# Side-chain swaps in a minibinder against Ostreococcus COQ4

The starting design was a helical minibinder of 64 residues, set against the mitochondrial ubiquinone biosynthesis protein COQ4 homolog from Ostreococcus. All structures and outcomes here were computed rather than measured.

Target sequence: MPNLELPTRMLPRVLLPTLAALGAILHPERADLVGITSETIGVFKFERILSQLLQDRNGRAMLRDRQRISEHSLLKARLCERGSLGHAYAKFMDSRQFEPSARPPVRFVQDKQSRYIAIRLREIHDILHVLYDCPTTLKGELTLKAIEFVQYGLPAHWASAYFAPSRLPLAERNFLTNQLFPWAIRTASKAPNLLSFDYESLFHTPIDQLRDDWKIERIPCSSA

Starting binder: MIEEYEKFLKKLYGPDTEDAKYYFKLFKMLFNAYVDNGASEEEQLEFFLVFLAGTAEEYRRENQ

The predicted pose of the binder on its target:
Amino acid sequence: MPNLELPTRMLPRVLLPTLAALGAILHPERADLVGITSETIGVFKFERILSQLLQDRNGRAMLRDRQRISEHSLLKARLCERGSLGHAYAKFMDSRQFEPSARPPVRFVQDKQSRYIAIRLREIHDILHVLYDCPTTLKGELTLKAIEFVQYGLPAHWASAYFAPSRLPLAERNFLTNQLFPWAIRTASKAPNLLSFDYESLFHTPIDQLRDDWKIERIPCSSA
Amino acid sequence: MIEEYEKFLKKLYGPDTEDAKYYFKLFKMLFNAYVDNGASEEEQLEFFLVFLAGTAEEYRRENQ
Repeated sequence: MPNLELPTRMLPRVLLPTLAALGAILHPERADLVGITSETIGVFKFERILSQLLQDRNGRAMLRDRQRISEHSLLKARLCERGSLGHAYAKFMDSRQFEPSARPPVRFVQDKQSRYIAIRLREIHDILHVLYDCPTTLKGELTLKAIEFVQYGLPAHWASAYFAPSRLPLAERNFLTNQLFPWAIRTASKAPNLLSFDYESLFHTPIDQLRDDWKIERIPCSSA
Repeated sequence: MIEEYEKFLKKLYGPDTEDAKYYFKLFKMLFNAYVDNGASEEEQLEFFLVFLAGTAEEYRRENQ
């Protein structure tokens, strides 16, 4: 068995989150311990996403232009022809009475660039529902989070959704782990960097063409 | 790291509980995907510690 030997320079970065997590377990009233753990763990993941975006022409353009999906984007999407990404996005949002700007503010991310990335991740989440045809049921949301984890590598933010077994009957937990999650991992691994695209400029594109070009498979049980 | 997490789950939930099986399967799938996508040793250790701490926290919340 390998021991968990750490370089000396990494011990504070690893040990502090571990101690804070253990402290939060023993003393749930200590919100500062939960905050320290979340903030410390999150730092590495935003750096990874930023690095991936900077290596990609589309990602650099996204960061430069601060691309957003807004209510104006939704108005444009409604005007798109049937079969397009925009039409499918508008149908998804309108049938659920979703608005792009209704998401809660990002509170614990101080860096402007990291804050933008967090906002963009939330905006693109709805696009991914449409691309993968994932429903907004609990099963659909958890399956989409597996796709997002493979794409973005945000363990702290996505791991919490996978620790909520009390929300799912045993048979549904088994269906997720035996069928949906393996599917999600396979299809997300084949896709390009989905965060980097200017989806607003792609609204007129046929959605099936995007799925084919990007190796995106529709969720096998979206009708269920 | 996968074996260490499995031992932790067996100690925390018991060796053949549905919760232990669920968390182990979930961890194994996500960790393997993370490694396959090029996660460094530092990132792998962070993943392991996040899941370890998160599992302990979730266990505490379930038993409060």

The binder met the target through its second and third helices. Helix 2 laid L26, M29, L30 and A33 on a hydrophobic patch formed by target F149, Y162, F181 and I185. On helix 3, binder E42, E43 and E46 made salt bridges to a basic group comprising target R13, K45 and R48, while binder F51 and E58 rested on target F163.

## A33V

Binder A33, on helix 2, touched target I185. Variant A33V showed no change in predicted affinity, and the starting design remained the running best. Valine also reached target F149 and V150, so there appeared to be room for it but little reward.

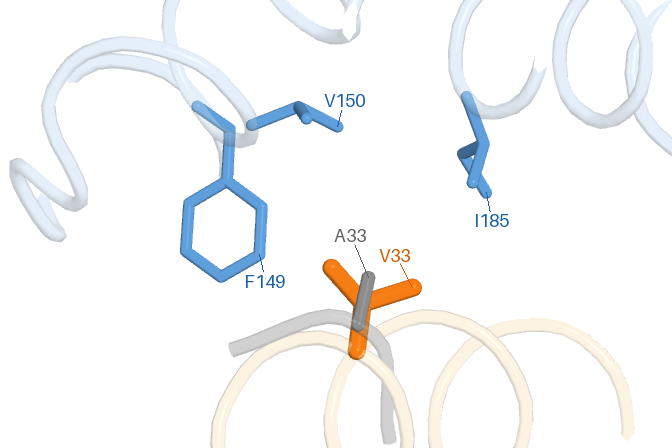
A33V beside target F149, V150 and I185, with the old side chain gray, the new one orange and target residues blue. Here and below, any dashes link polar atoms that lie close in one sampled model; the text goes by what most predictions agree on, which may be fewer bonds.

## L52A/E58I

On helix 3, binder L52 had no lasting target contact, and E58 lay against target F163. Modelled binding moved upward after L52A/E58I, which became the running best. A52 likewise made no steady contact, and I58 kept the packing on target F163. An aliphatic side chain probably suited that ring better than a carboxylate, although neither swap was tested alone.

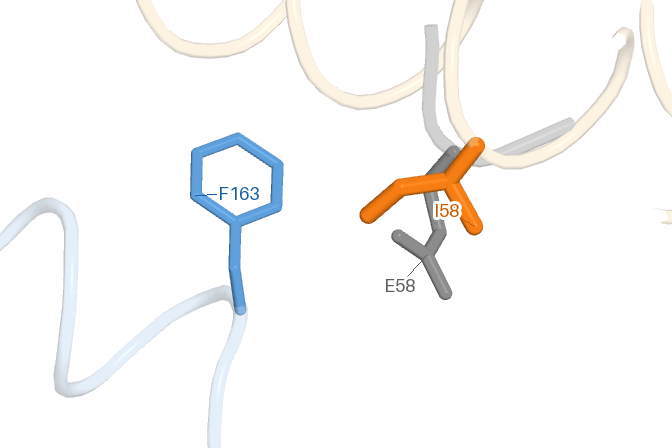
E58I beside target F163, with the old binder laid onto the new pose.

## K25R/L30E

Binder K25 hydrogen-bonded to target N178, and L30 sat among target F149, W158 and Y162. K25R/L30E left a far weaker predicted binder and was dropped. It could not be placed reliably on the target. Burying a charge among aromatic rings was the likelier cause, but the arginine may have contributed.

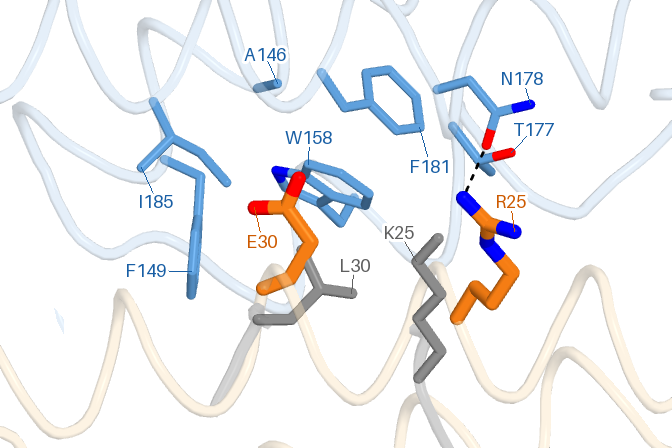
L30E and K25R with target residues including F149, W158 and N178.

## L26F/F47W

Binder L26 touched target Y162 and F181 from helix 2, while F47 met target F149 and W158 from helix 3. Predicted binding after L26F/F47W deteriorated sharply, and the pair was discarded. No dependable pose emerged. Either enlarged side chain could have crowded the aromatic patch.

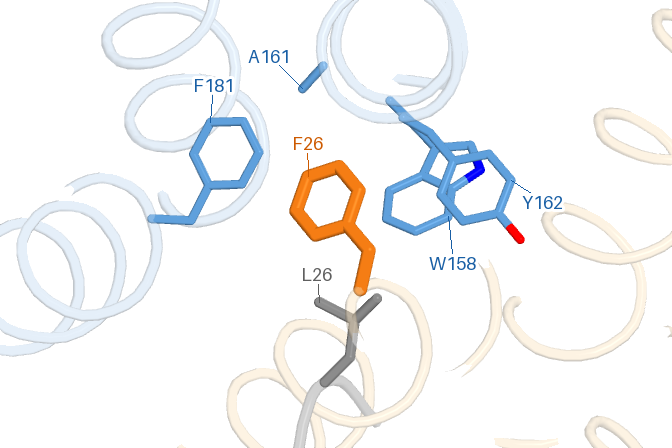
L26F among target W158, A161, Y162 and F181.

## F51W

In the running best, binder F51 packed against target W158 and Y162. Variant F51W lost predicted affinity and was not kept. The tryptophan lay on target Y162 and F163 in a shifted pose, where helix 1 gained contacts but binder N37 lost its hydrogen bonds to target R48. The indole was probably too bulky for the original seating.

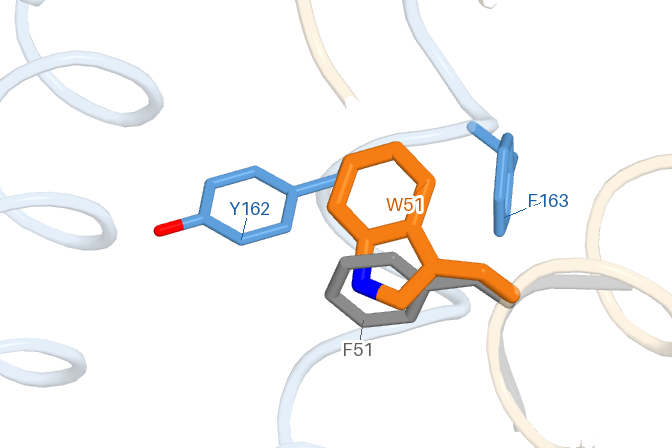
F51W beside target Y162 and F163, with the old binder laid onto the new pose.

## M29G/Y34F

On helix 2, binder M29 covered target F181, P182 and I185, and Y34 touched target K45, F149, G153 and P155. Computed binding fell steeply after M29G/Y34F, so the running best stood. The binder's placement became uncertain. Glycine removes packing and tends to destabilize helices, which made it the main suspect, although loss of the tyrosine hydroxyl could also have mattered.

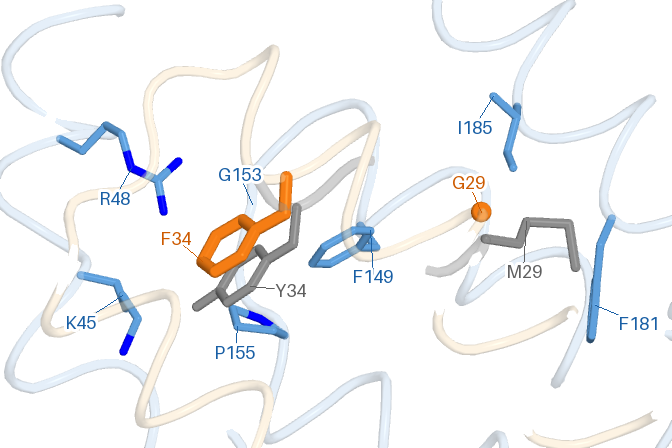
Y34F and M29G with target residues including F149, G153, F181 and I185.

## I58V

Binder I58 rested on target F163, and I58V shortened it by one carbon. The swap left a weaker predicted binder and was rejected. Valine still touched the ring, but the pose shifted and contacts with target F44, K45 and R48 were lost. Hydrophobicity alone seemed insufficient here without isoleucine's reach.

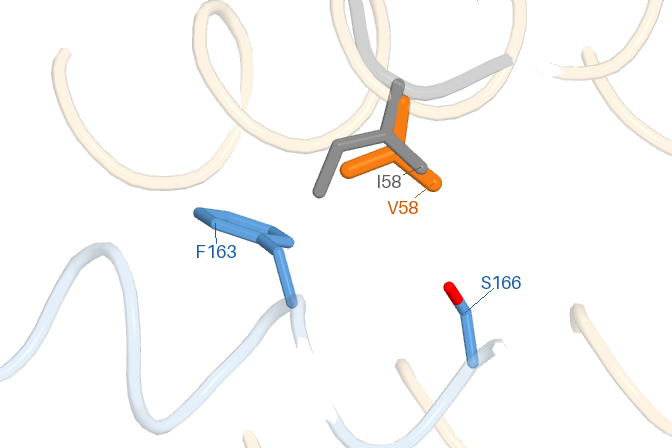
I58V near target F163 and S166, with the old binder laid onto the new pose.

## Y34L/V50H

Binder Y34 lay against target K45, F149, G153 and P155, while V50, on helix 3, touched target A21. Modelled binding deteriorated after Y34L/V50H, and neither swap was retained. Leucine kept only target F149, and histidine met target T37, I41 and A156. The binder moved, taking its Y23 and L26 off target Y162. Either the missing ring or the larger, polar histidine might have unseated it.

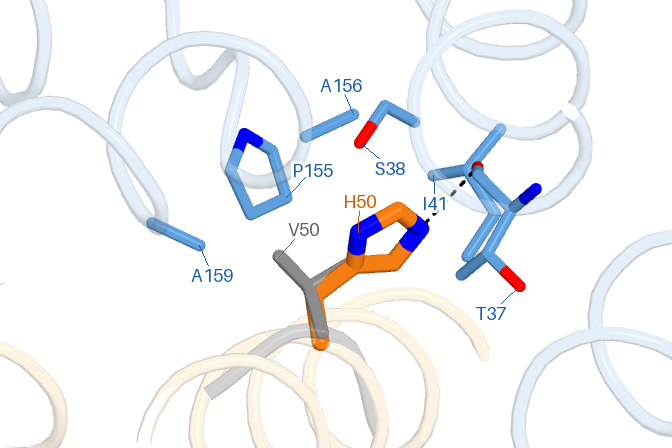
V50H with target residues including T37, I41 and A156, the old binder laid onto the new pose.

## E46D

Binder E46 packed against target P17 and F44. Variant E46D gave about the same predicted affinity and was not adopted. Aspartate formed salt bridges with target R13 and K45, but binder Y34, N37 and E43 each gave up a contact. The gains and losses may have cancelled.

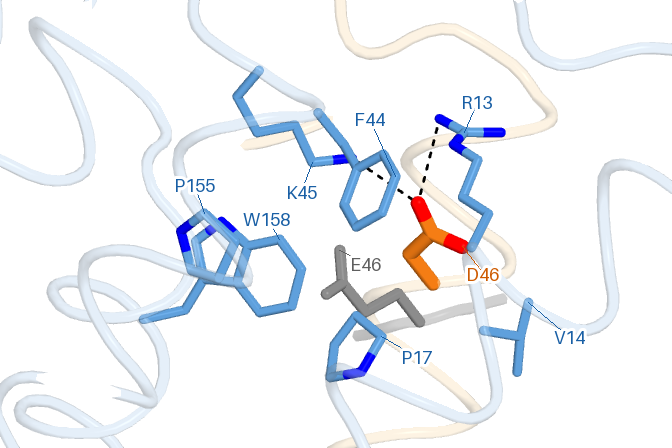
E46D with target residues including R13, P17, F44 and K45.

## L30Y

L30Y put a phenol in place of the binder leucine lodged among target F149, W158 and Y162. Computed binding moved far downward, and leucine stayed. Tyrosine touched target A146, F149, A161 and F181 but no longer W158 or Y162. Its length and hydroxyl probably fitted poorly. Binder R61 also approached target R167, a possible source of repulsion.

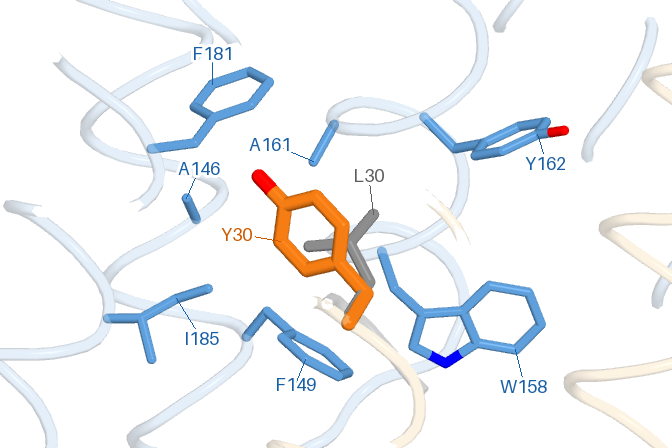
L30Y with target residues including A146, F149, A161 and F181.

## M29Y

Binder M29 stretched across target F181, P182 and I185. M29Y produced a much weaker predicted binder and was set aside. No trustworthy placement was found, so contacts could not explain the loss. A rigid ring may have been unable to follow a surface that flexible methionine could.

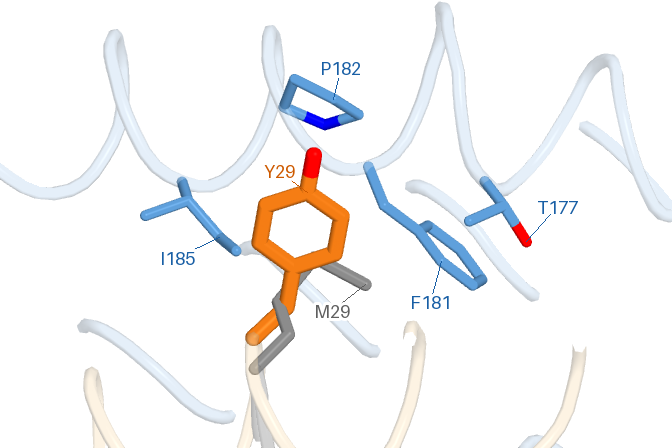
M29Y beside target T177, F181, P182 and I185.

## L30K/E46L

Binder L30 faced target F149, W158 and Y162, and E46 touched target P17 and F44. Predicted binding after L30K/E46L deteriorated severely, leaving the running best unchanged. The complex had no reliable arrangement. The earlier losses involving position 30 pointed to lysine, another polar group in a hydrophobic site, although removing the acid may have added to the cost.

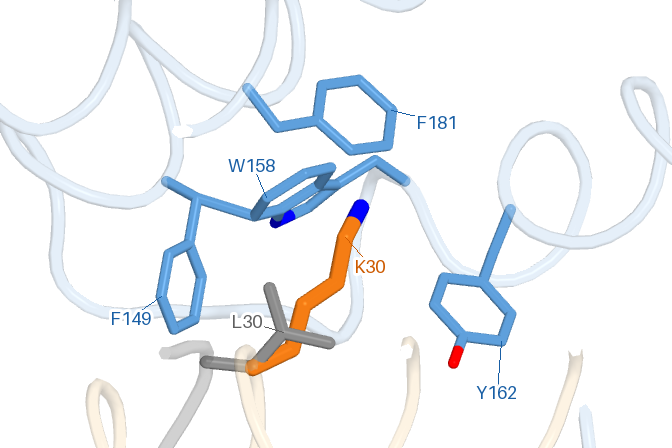
L30K among target F149, W158, Y162 and F181.

## L45E

Binder L45, on helix 3, had no persistent target contact in the running best. Variant L45E gained predicted affinity and was carried forward. Glutamate formed a salt bridge with target R9 and packed against target M10, while binder E42 also paired with that arginine. An underused hydrophobic position had apparently become an electrostatic match for the target's basic N-terminal region.

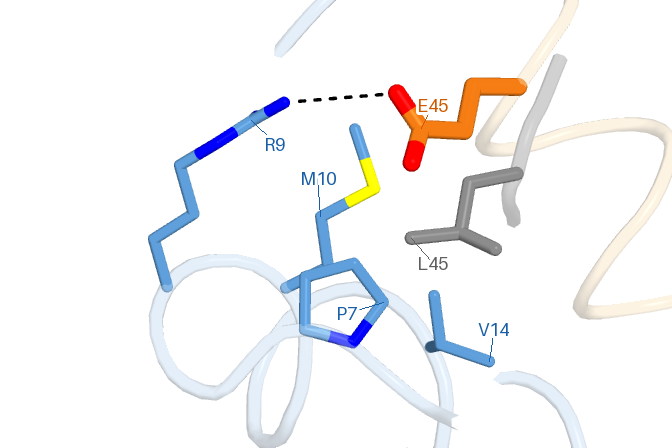
L45E near target P7, R9, M10 and V14.

## F51L

Binder F51 still lay on target W158 and Y162. After F51L, modelled binding rose greatly, and this variant became the running best. Leucine held both partners and added target F163. Binder Y34 gained hydrogen bonds to target W158 and the backbone of target G153, although binder E42 lost its bridge to target R9. Taken with the loss for tryptophan, this suggested that a smaller hydrophobe let the helices settle better against the aromatic patch.

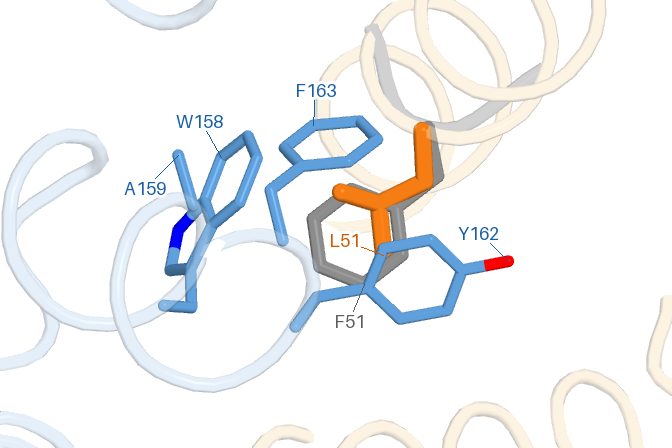
F51L among target W158, A159, Y162 and F163.

## E43S

Binder E43 formed a salt bridge with target R48. E43S left a roughly equal predicted binder, so glutamate stayed. Serine found no regular partner, which suggested that the bridge contributed little, as is common for ion pairs that compete with water.

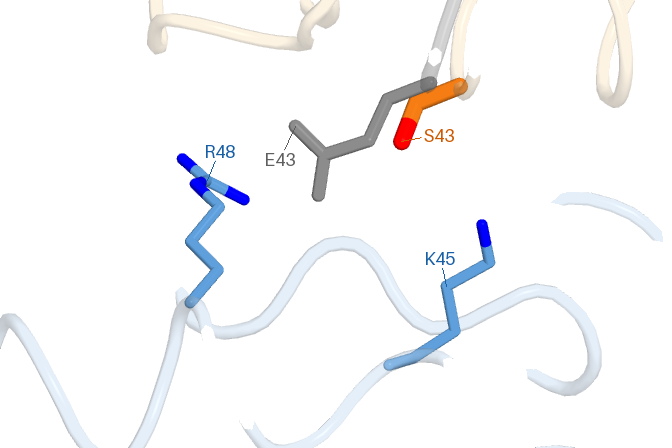
E43S near target K45 and R48.

## E42W

Binder E42 was paired with target R13. Computed binding after E42W remained comparable, and the swap was not kept. Tryptophan only grazed the arginine. This bridge also seemed individually dispensable, and the large ring found little to cover.

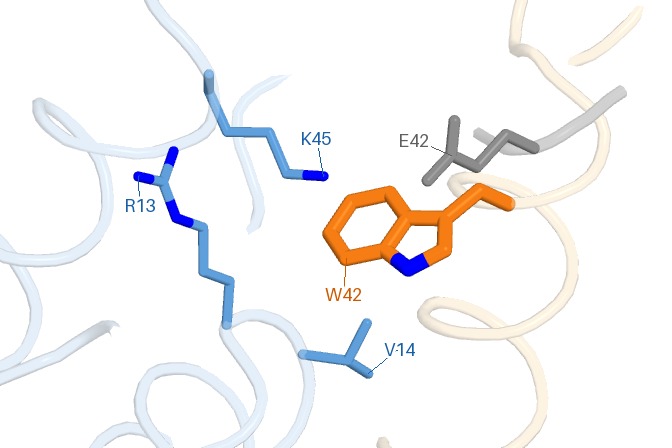
E42W near target R13, V14 and K45.

## N37T

Binder N37, late in helix 2, hydrogen-bonded to the backbone of target V150. Variant N37T brought no clear change in predicted affinity and was passed over. Threonine packed against that valine and hydrogen-bonded to target R48, while binder Y34 lost its bond to target G153. The exchange was apparently an even one.

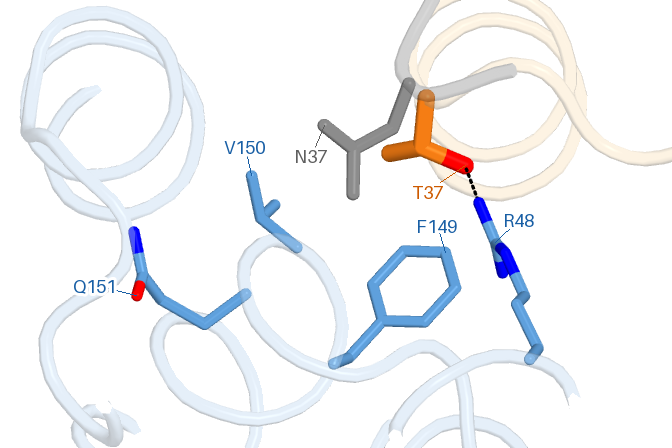
N37T beside target R48, F149, V150 and Q151.

## Y5I

Binder Y5 reached from helix 1 to hydrogen-bond with target Y162. Modelled binding moved neither up nor down appreciably after Y5I, and tyrosine was retained. Isoleucine made no stable contact, and binder T55 also lost its bond to target Y162. Binder Y23 and F27 gained contacts with that residue, perhaps compensating.

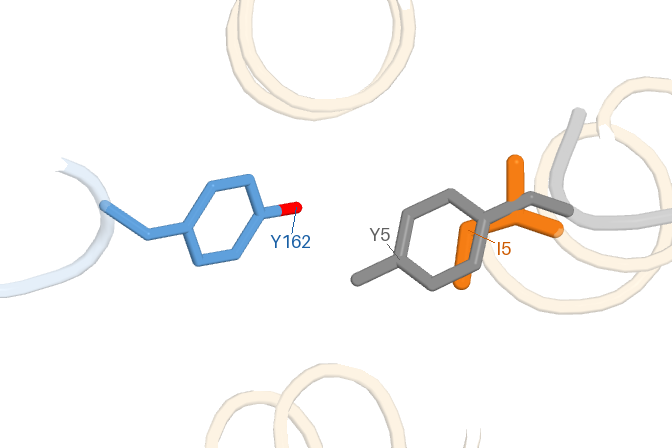
Y5I beside target Y162.

## The final design and what the target wants

The best design overall was L45E/F51L/L52A/E58I. It was predicted to bind far better than the start, with a confidently modelled interface.

Final binder: MIEEYEKFLKKLYGPDTEDAKYYFKLFKMLFNAYVDNGASEEEQEEFFLVLAAGTAEIYRRENQ

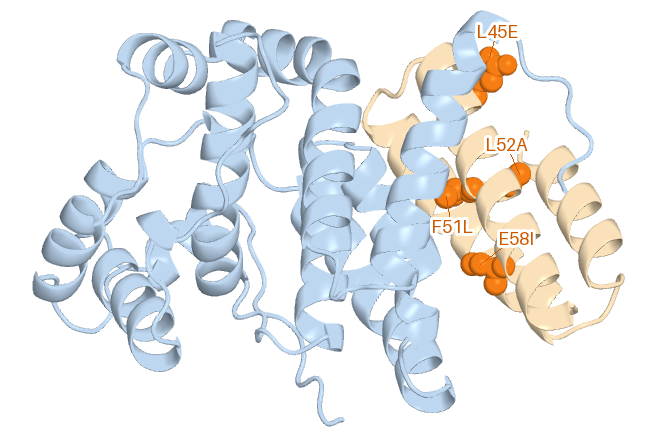
The final complex, with the target pale blue, the binder pale orange and side chains that differ from the start shown as orange spheres.

The predictions favored moderately sized hydrophobic side chains against target F149, W158, Y162, F163 and F181. Single swaps gave the clearest support to methionine at binder position 29, leucine at 30 and 51, and isoleucine over valine at 58. Binder L26, Y34, F47 and V50 completed this face and appeared worth keeping, although they were changed only in pairs.

At the polar edge, the predictions favored glutamate at binder position 45, near target R9 and M10, though only its packing on M10 persisted in the final complex. Binder positions 5, 33, 37, 42, 43 and 46 each tolerated the single swap tried there without benefit.

The predictions disfavored large rings at binder positions 29, 30 and 51 and, less certainly, charge at 30 or glycine at 29. They favored a close fit to the target's aromatic patch over added bulk.